# Designing a minibinder for insulin receptor substrate 1

Target, from insulin receptor substrate 1: KEVWQVILKPKGLGQTKNLIGIYRLCLTSKTISFVKLNSEAAAVVLQLMNIRRCGHSENFFFIEVGRSAVTGPGEFWMQVDDSVVAQNMHETILEAMRAMSDAFR

Starting binder: QEKKKTRYDIRLADNFYYVFWIDLSPEDVEKLIRLIRELKKLVRENGGKLSEEVREKVHERMTEFLDEIEEELEEEEEEEQ

A model of the two together, with the target as the first chain:
């Protein structure tokens, strides 16, 4: 439930950082990592607190990170199998962000 | 943390969701509501299905709105400090 296979699109940070193709999106309580299919090391690790915007449309999911992200500001667009997967992924990530915010109370 | 931004969850269509965090004045909230209404109408006029062209246009309009507001807020903070 905390790992999804995604196709990072040549748009936004995917294009400028050459992060394109099949990746595993790995969610923890504090981070999202993109791990290329044939690699064990994360190509990039993003802090959930650096996400400024996110959303899904059909079978696409996007996140936008701010200036504090390791990549600098920009967005990642990714394609998943269908809209149900996109919605489940989005909701799971939002819940992780909410849980992190609640822990700081 | 002295500054907390308000979370907005926006549903534009059955399969079209945005979530963002931003501080909006009451006037800007009204502008956002009007934009959302316009974007929902655009999606409905295209049969409720999201072509790549419609999705890109909706995303562009939303991003432009949010970026303009965030840019103004950043300018105000720099001037005050």
């Amino acid at each position: 439930k905390e790992v999804w296979q995604v196709i990072l699109k040549p748009k936004g940070l995917g294009q400028t950082k050459n992060l394109i193709g099949i990746y595993r999106l790995c969610l923890t309580s504090k981070t999202i990592s993109f791990v290329k299919l044939n690699s064990e090391a994360a190509a990039v690790v993003l802090q959930l607190m650096n996400i400024r915007r996110c959303g899904h449309s059909e079978n696409f999911f996007f996140i936008e990170v701010g200036r504090s992200a390791v990549t600098g500001p920009g967005e990642f667009w990714m394609q998943v199998d269908d809209s149900v997967v996109a919605q489940n992924m989005h909701e799971t990530i939002l819940e992780a962000m909410r849980a992190m915010s609640d822990a700081f109370r | 943390q002295e500054k907390k931004k308000t979370r907005y969850d926006i549903r534009l269509a059955d399969n079209f969701y945005y979530v963002f965090w931003i501080d909006l004045s009451p006037e800007d909230v009204e502008k956002l509501i009007r934009l959302i209404r316009e974007l929902k109408k655009l999606v409905r006029e295209n049969g409720g299905k999201l072509s790549e062209e419609v999705r890109e246009k909706v995303h562009e309009r939303m991003t432009e709105f949010l970026d303009e507001i965030e840019e103004e807020l950043e300018e105000e903070e720099e001037e005050e400090q």

Every structure and outcome here comes from comparing computed complexes, and none is measured.

## The binder's strands and their surroundings

Is Arg7→Met + Leu50→Phe expected to enhance or reduce affinity? In the starting binder, our first incumbent, Arg7 grazes target Leu94 and Arg98, and Leu50 rests against target Glu58. Neither is expected, so the incumbent stays. Met7 packs on target Arg98, Phe50 still meets Glu58, and binder Val19 reaches target His90, with no apparent net benefit.

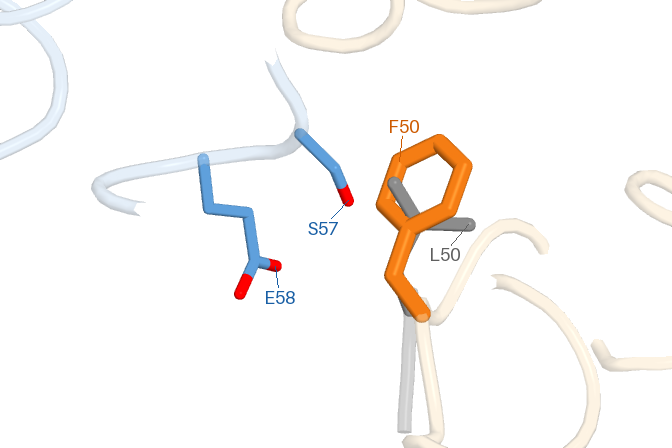
Leu50→Phe beside target Ser57 and Glu58, with the old side chain gray, the new one orange and target residues blue. Only one of the repeated predictions is pictured each time, with dashes for its possible hydrogen bonds; the text goes by what most predictions agree on, which may be fewer bonds.

Can I order Tyr17→Ser + Tyr18→Val without worrying about losing binding? Both sit on the binder's second strand: Tyr17 pairs its backbone with target His56 and packs on His56 and His90, while Tyr18 lies against target Phe62. No, predicted binding drops sharply. No reliable pose emerges. Removing both rings may strip away too much packing, though this round cannot say which matters.

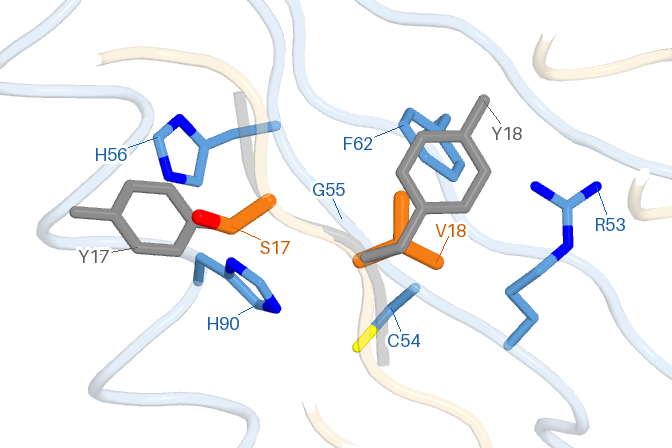
Tyr17→Ser + Tyr18→Val with target Arg53, Cys54, Gly55, His56, Phe62 and His90.

Should Tyr17→Leu + Trp21→Glu go into affinity maturation? Tyr17 contacts target His56 and His90, and Trp21, farther along the strand, lies against target Arg52 and Met97. No, the pair is predicted to undermine binding severely. The binder's placement becomes uncertain, plausibly because a small, charged glutamate cannot replace tryptophan's broad nonpolar face.

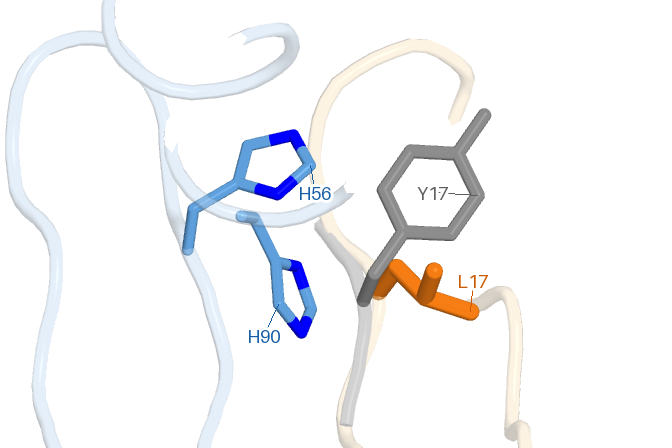
Tyr17→Leu, laid onto the incumbent's pose, with target His56 and His90.

## The second helix and the binder's loops

Would you rate Glu56→Asp + Leu66→Glu positive, negative or null for affinity? On the binder's second helix, Glu56 forms a salt bridge with target Lys11, and Leu66 packs on target Arg53. Strongly negative, by prediction, and the pose is unresolved. Aspartate shortens the reach toward the lysine, while glutamate puts charge where leucine probably covers the arginine's hydrocarbon stem. Either could contribute.

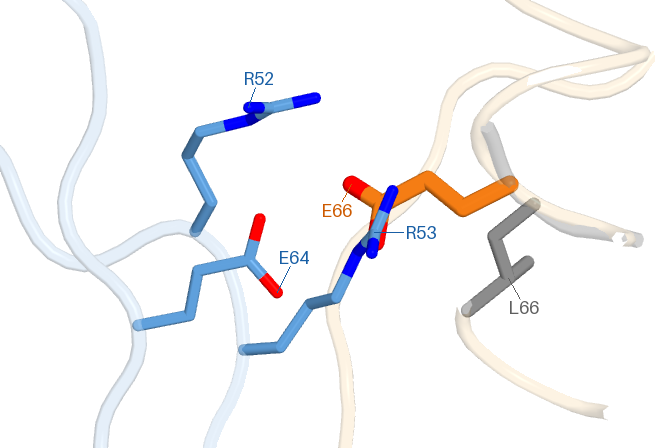
Leu66→Glu, overlaid on the incumbent's pose, with target Arg52, Arg53 and Glu64.

With Asn15→Gln + Glu70→Lys, is binding tightened or loosened? Binder loop residue Asn15 hydrogen-bonds backbone to backbone with target Glu58, and helix residue Glu70 forms salt bridges with target Arg52 and Arg53. Greatly loosened, the prediction suggests. No dependable arrangement is found. Charge reversal is the likelier cause, since lysine would repel the arginines that glutamate attracts.

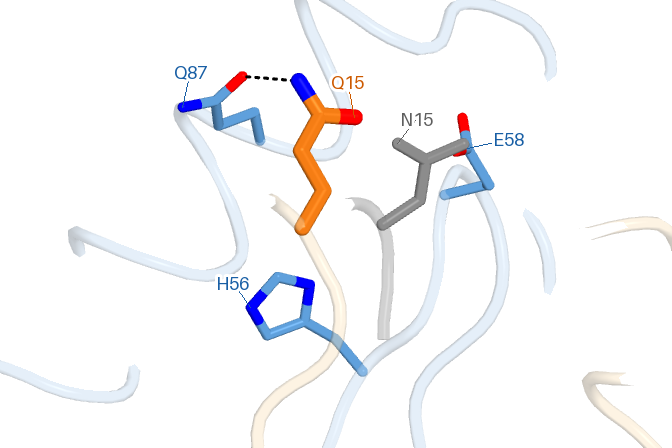
Asn15→Gln near target His56, Glu58 and Gln87.

Is Asn15→Ser + Leu66→Phe expected to raise or lower affinity? Asn15 holds the backbone of target Glu58, and Leu66 leans on target Arg53. It is expected to lower it greatly, leaving the docking uncertain. Serine could make the same backbone bond, so the rigid phenyl ring may be the poorer fit, but neither mutation is tested alone.

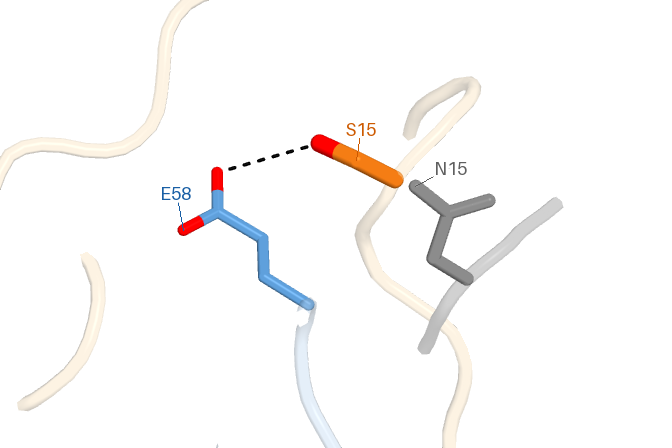
Asn15→Ser beside target Glu58.

Can I order Arg55→Pro + Leu66→Asn and count on keeping binding? Binder Arg55 stretches across target Ser57, Phe60 and Trp77, and Leu66 covers target Arg53. No, modelled binding falls steeply, and no trustworthy pose remains. Proline lacks arginine's reach and tends to disrupt helices, while asparagine replaces a nonpolar contact with a polar group.

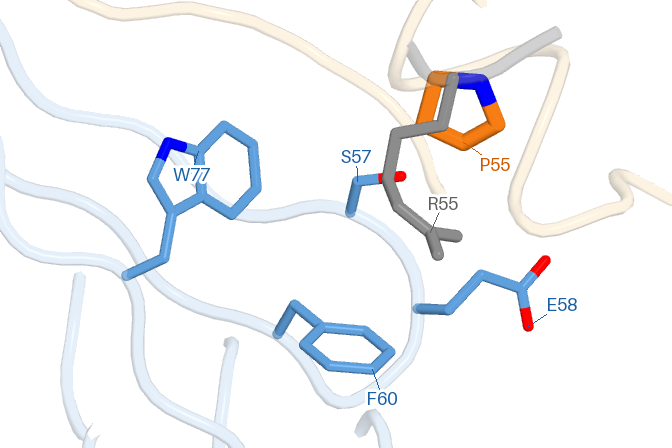
Arg55→Pro, placed on the incumbent's pose, with target Ser57, Glu58, Phe60 and Trp77.

Does Leu50→Met + Leu66→Trp belong in affinity maturation? These leucines touch target Glu58 and Arg53, respectively. No, the pair is predicted to weaken binding badly. The complex is again poorly defined. Charged, polar and aromatic replacements of Leu66 have all accompanied large losses, suggesting a need for a compact aliphatic side chain, although each had a partner mutation.

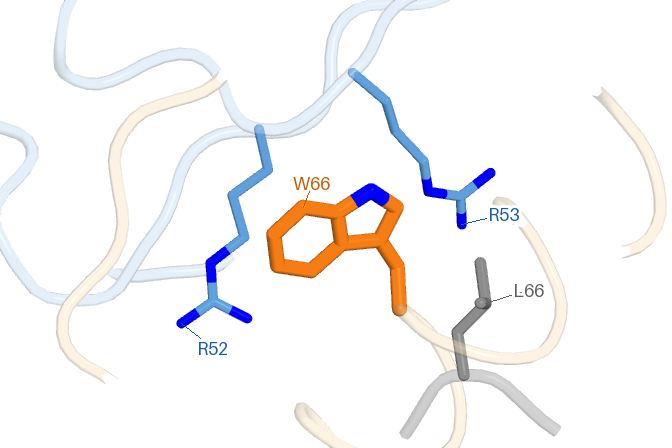
Leu66→Trp beside target Arg52 and Arg53.

## Along the target's strand

Does Tyr18→Trp + Val19→Phe rate as positive, negative or null for affinity? Tyr18 rests on target Phe62, while Val19 pairs its backbone with target Cys54 and packs on target Leu94. Negative, according to the prediction. Without a credible pose the cause is uncertain, but larger rings may crowd the binder's strand away from the target's.

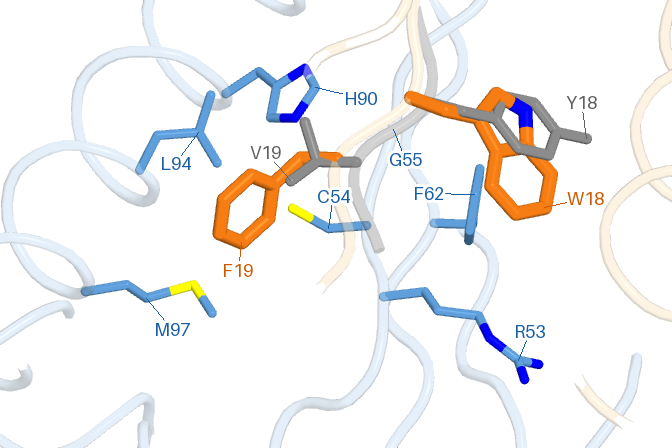
Tyr18→Trp + Val19→Phe with target Arg53, Cys54, Gly55, Phe62, His90, Leu94 and Met97.

Does Phe20→Trp + Glu70→Arg tighten or loosen binding? Phe20 packs on target Arg53, and Glu70 pairs with both that arginine and target Arg52. It is predicted to loosen it greatly, with no settled placement. Both positive replacements of Glu70 have now fared badly, which fits charge repulsion, though tryptophan's bulk may add to the problem. The starting design remains the incumbent.

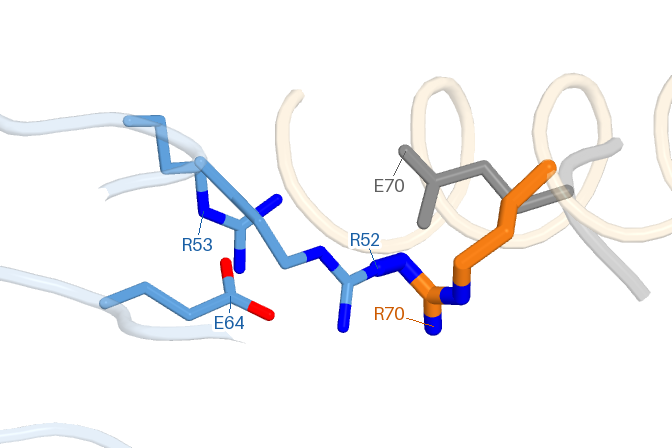
Glu70→Arg facing target Arg52, Arg53 and Glu64.

## Around target Ser57 and Glu58

Is Lys40→Gln + Leu50→Ile expected to be affinity-enhancing or affinity-reducing? Lys40, on the binder's first helix, has no lasting target contact, and Leu50 sits against target Glu58. It is expected to be strongly enhancing, and both mutations enter the incumbent.

Gln40 stays clear of the target and Ile50 keeps the Glu58 contact. The gains lie nearby: binder Glu52 forms a salt bridge with target Lys11, and binder Arg55 adds a hydrogen bond to target Ser57 and a salt bridge with Glu58. Isoleucine, which branches closer to the backbone than leucine, phenylalanine or methionine, may position the loop and following helix better. An indirect contribution from Gln40 is also possible.

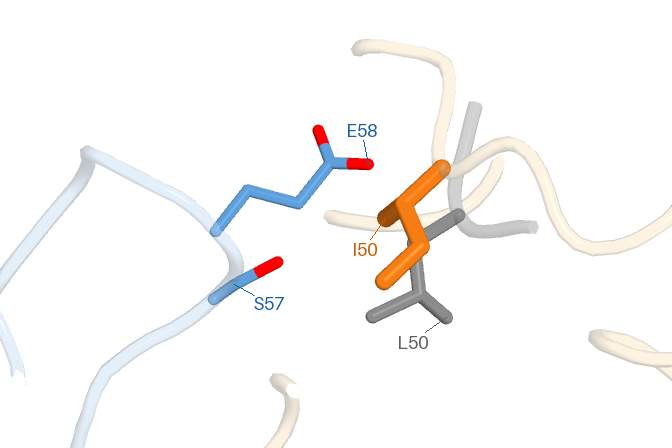
Leu50→Ile beside target Ser57 and Glu58.

Can I order Phe16→Trp + Tyr17→Ser without fear of losing binding? In the incumbent, Phe16 packs on target Ser57, and Tyr17 meets target His56 through both backbone and side chain. Yes, predicted binding improves, and both are carried forward.

Trp16 and Ser17 preserve those contacts, binder Asn15 gains a hydrogen bond involving the backbone at target His56, and binder Val19 packs on target His90. The larger ring may cover Ser57 better. Evidently position 17 can do without a ring here, which points to Tyr18→Val in the earlier Ser17 round, though the background has since changed.

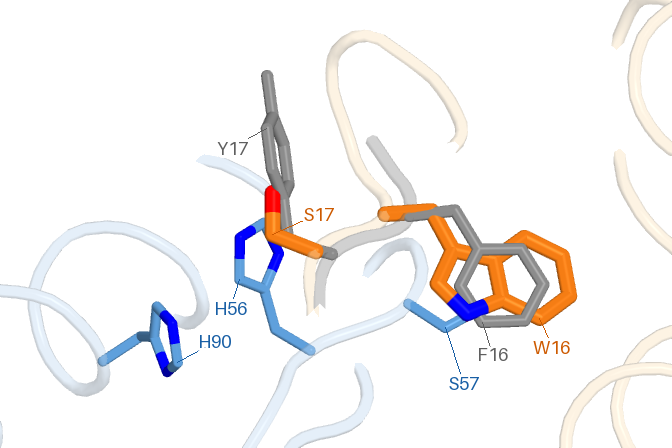
Phe16→Trp + Tyr17→Ser with target His56, Ser57 and His90.

Should Asn15→Gly + Trp21→Pro join affinity maturation? Asn15 now touches target His56 and Glu58, and Trp21 spans target Arg52, Leu94 and Met97. No, the pair is predicted to undermine binding heavily.

Gly15 keeps only its backbone bond to Glu58, and Pro21 merely brushes Arg52. Binder Ser17 and Phe20 lose their packing and Ile50 its hydrogen bond to Glu58, although binder Asp67 gains a salt bridge with Arg52. Proline removes the large ring and suits strands poorly, so it may unsettle the whole strand.

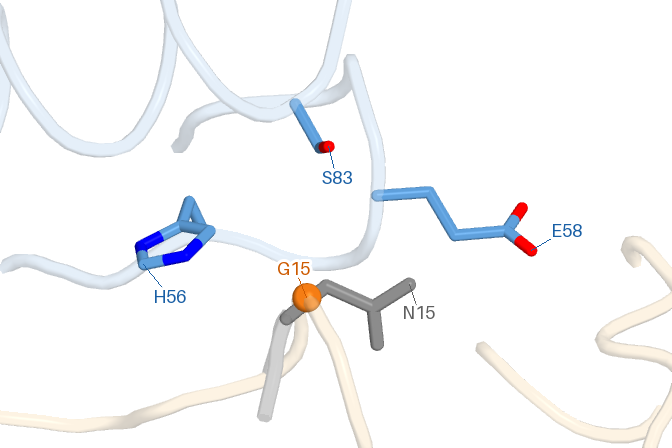
Asn15→Gly near target His56, Glu58 and Ser83.

## Facing the target's helix

Would you rate Lys3→Leu + Val19→Thr positive, negative or null for affinity? Binder Lys3 makes no consistent contact, while Val19 bonds to the backbone of target Cys54 and packs on target His90 and Leu94. Positive, by prediction, and this becomes the incumbent.

Leu3 settles on target Met97, and binder Glu2 reaches target Arg52. Thr19 keeps the Cys54 and Leu94 contacts and hydrogen-bonds to His90. Threonine has roughly valine's shape, so it can probably serve the histidine without the crowding suspected for phenylalanine. Either mutation could drive the gain, which comes despite binder Asn15 losing its bond to target His56 and Ser17 its packing there.

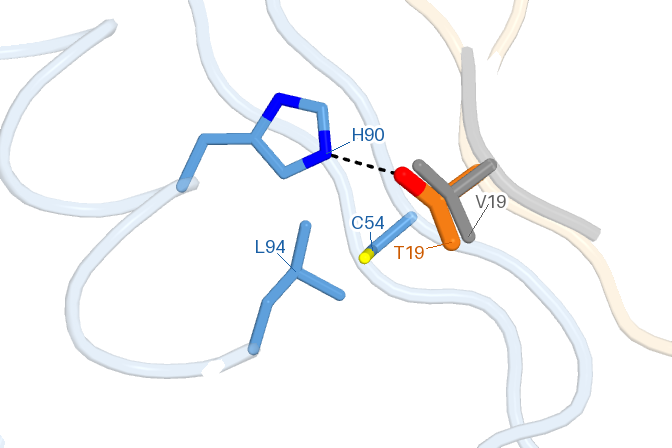
Val19→Thr with target Cys54, His90 and Leu94.

With Arg7→Leu + Glu52→Asp, is binding tightened or loosened? Binder Arg7 lies against target Leu94, and Glu52 pairs with target Lys11. Loosened, in the prediction, so the incumbent stands.

Leu7 spreads over target Leu94, Met97 and Arg98, binder Asp9 reaches Leu94, and binder Trp21 trades its packing on target Arg52 for a backbone bond there and contact with target Ser101. However, binder Glu2 and Leu3 lose their contacts, and Asp52 no longer holds Lys11. Aspartate may be too short, and Leu7 may displace Leu3 from Met97.

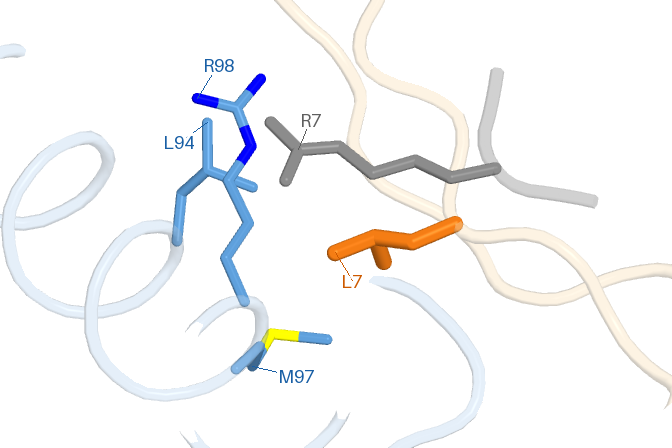
Arg7→Leu against target Leu94, Met97 and Arg98.

## Polar contacts around the rim

Is Asn15→Gly + Glu56→Asp expected to enhance or reduce affinity? Binder Asn15 has backbone and packing contacts with target Glu58, and Glu56 now only skims target Lys11. Neither is expected, and the incumbent is kept.

Gly15 retains the backbone bond but not the packing, and Asp56 forms a salt bridge with Lys11. Unless their effects cancel, both are tolerable here, which casts suspicion on their earlier partners, Trp21→Pro and Leu66→Glu.

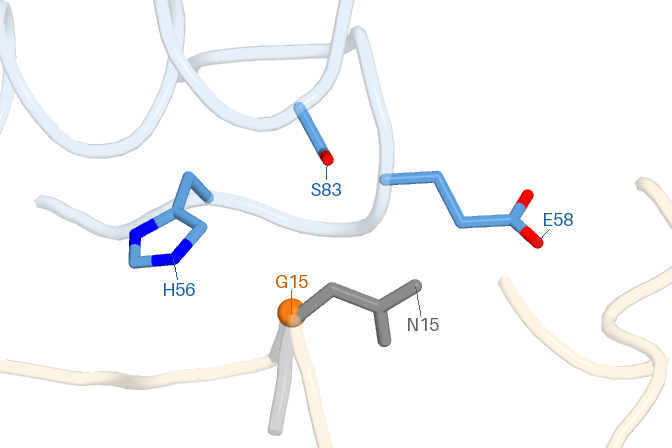
Asn15→Gly with target His56, Glu58 and Ser83.

Can I order Thr63→Arg + Glu78→Ala without risking binding? On the binder's second helix, Thr63 lightly touches target Arg53 and Glu75, and Glu78 has no stable contact. Yes, predicted binding holds steady, though the incumbent is not replaced. Arg63 forms a salt bridge with Glu75, and Ala78 stays away from the target. The cost of ordering and dehydrating a flexible, charged side chain may offset the new bridge.

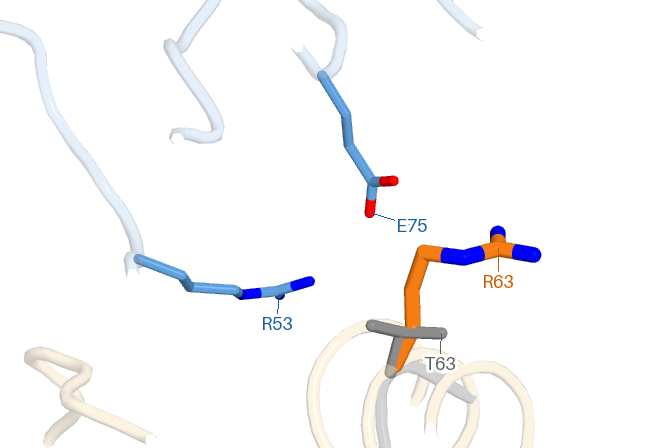
Thr63→Arg near target Arg53 and Glu75.

## What the target wants from a binder

The best design carries Lys3→Leu + Phe16→Trp + Tyr17→Ser + Val19→Thr + Lys40→Gln + Leu50→Ile. It has a confidently modelled interface and is predicted to bind far better than the start.

Final binder: QELKKTRYDIRLADNWSYTFWIDLSPEDVEKLIRLIRELQKLVRENGGKISEEVREKVHERMTEFLDEIEEELEEEEEEEQ

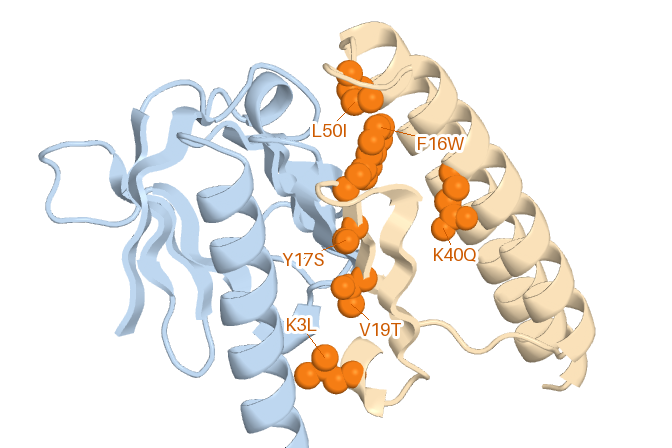
The final complex, with the target pale blue, the binder pale orange and side chains that differ from the start as orange spheres.

The predictions favor a binder strand whose positions 15, 17 and 19 pair with the backbone of target Glu58, His56 and Cys54. Along it, they favor aromatic rings at 16, 18, 20 and 21, against target Ser57, Phe62, Arg53 and Met97, respectively. Position 17 can be small, and threonine at 19 suits the space between polar His90 and nonpolar Leu94 on the target.

Elsewhere on the binder, the favored design has leucine at 3 on target Met97, isoleucine at 50 beside target Glu58, and leucine at 66 on target Arg53. Binder Arg55 and the never-varied His59 cover the region around target Trp77. Acidic binder residues meet the target's positive charges: Glu52 reaches Lys11, Asp67 and Glu70 meet Arg52 and Arg53, and Glu74 meets Arg67.

Because mutations came in pairs, individual effects remain inferences. With that caveat, the predictions argue against positive charge at binder position 70, proline at 21 or 55, losing Trp21, replacing Leu66, shortening Glu52, shrinking Tyr18, or enlarging 18 and 19 together. They favor new contacts that leave this existing network intact.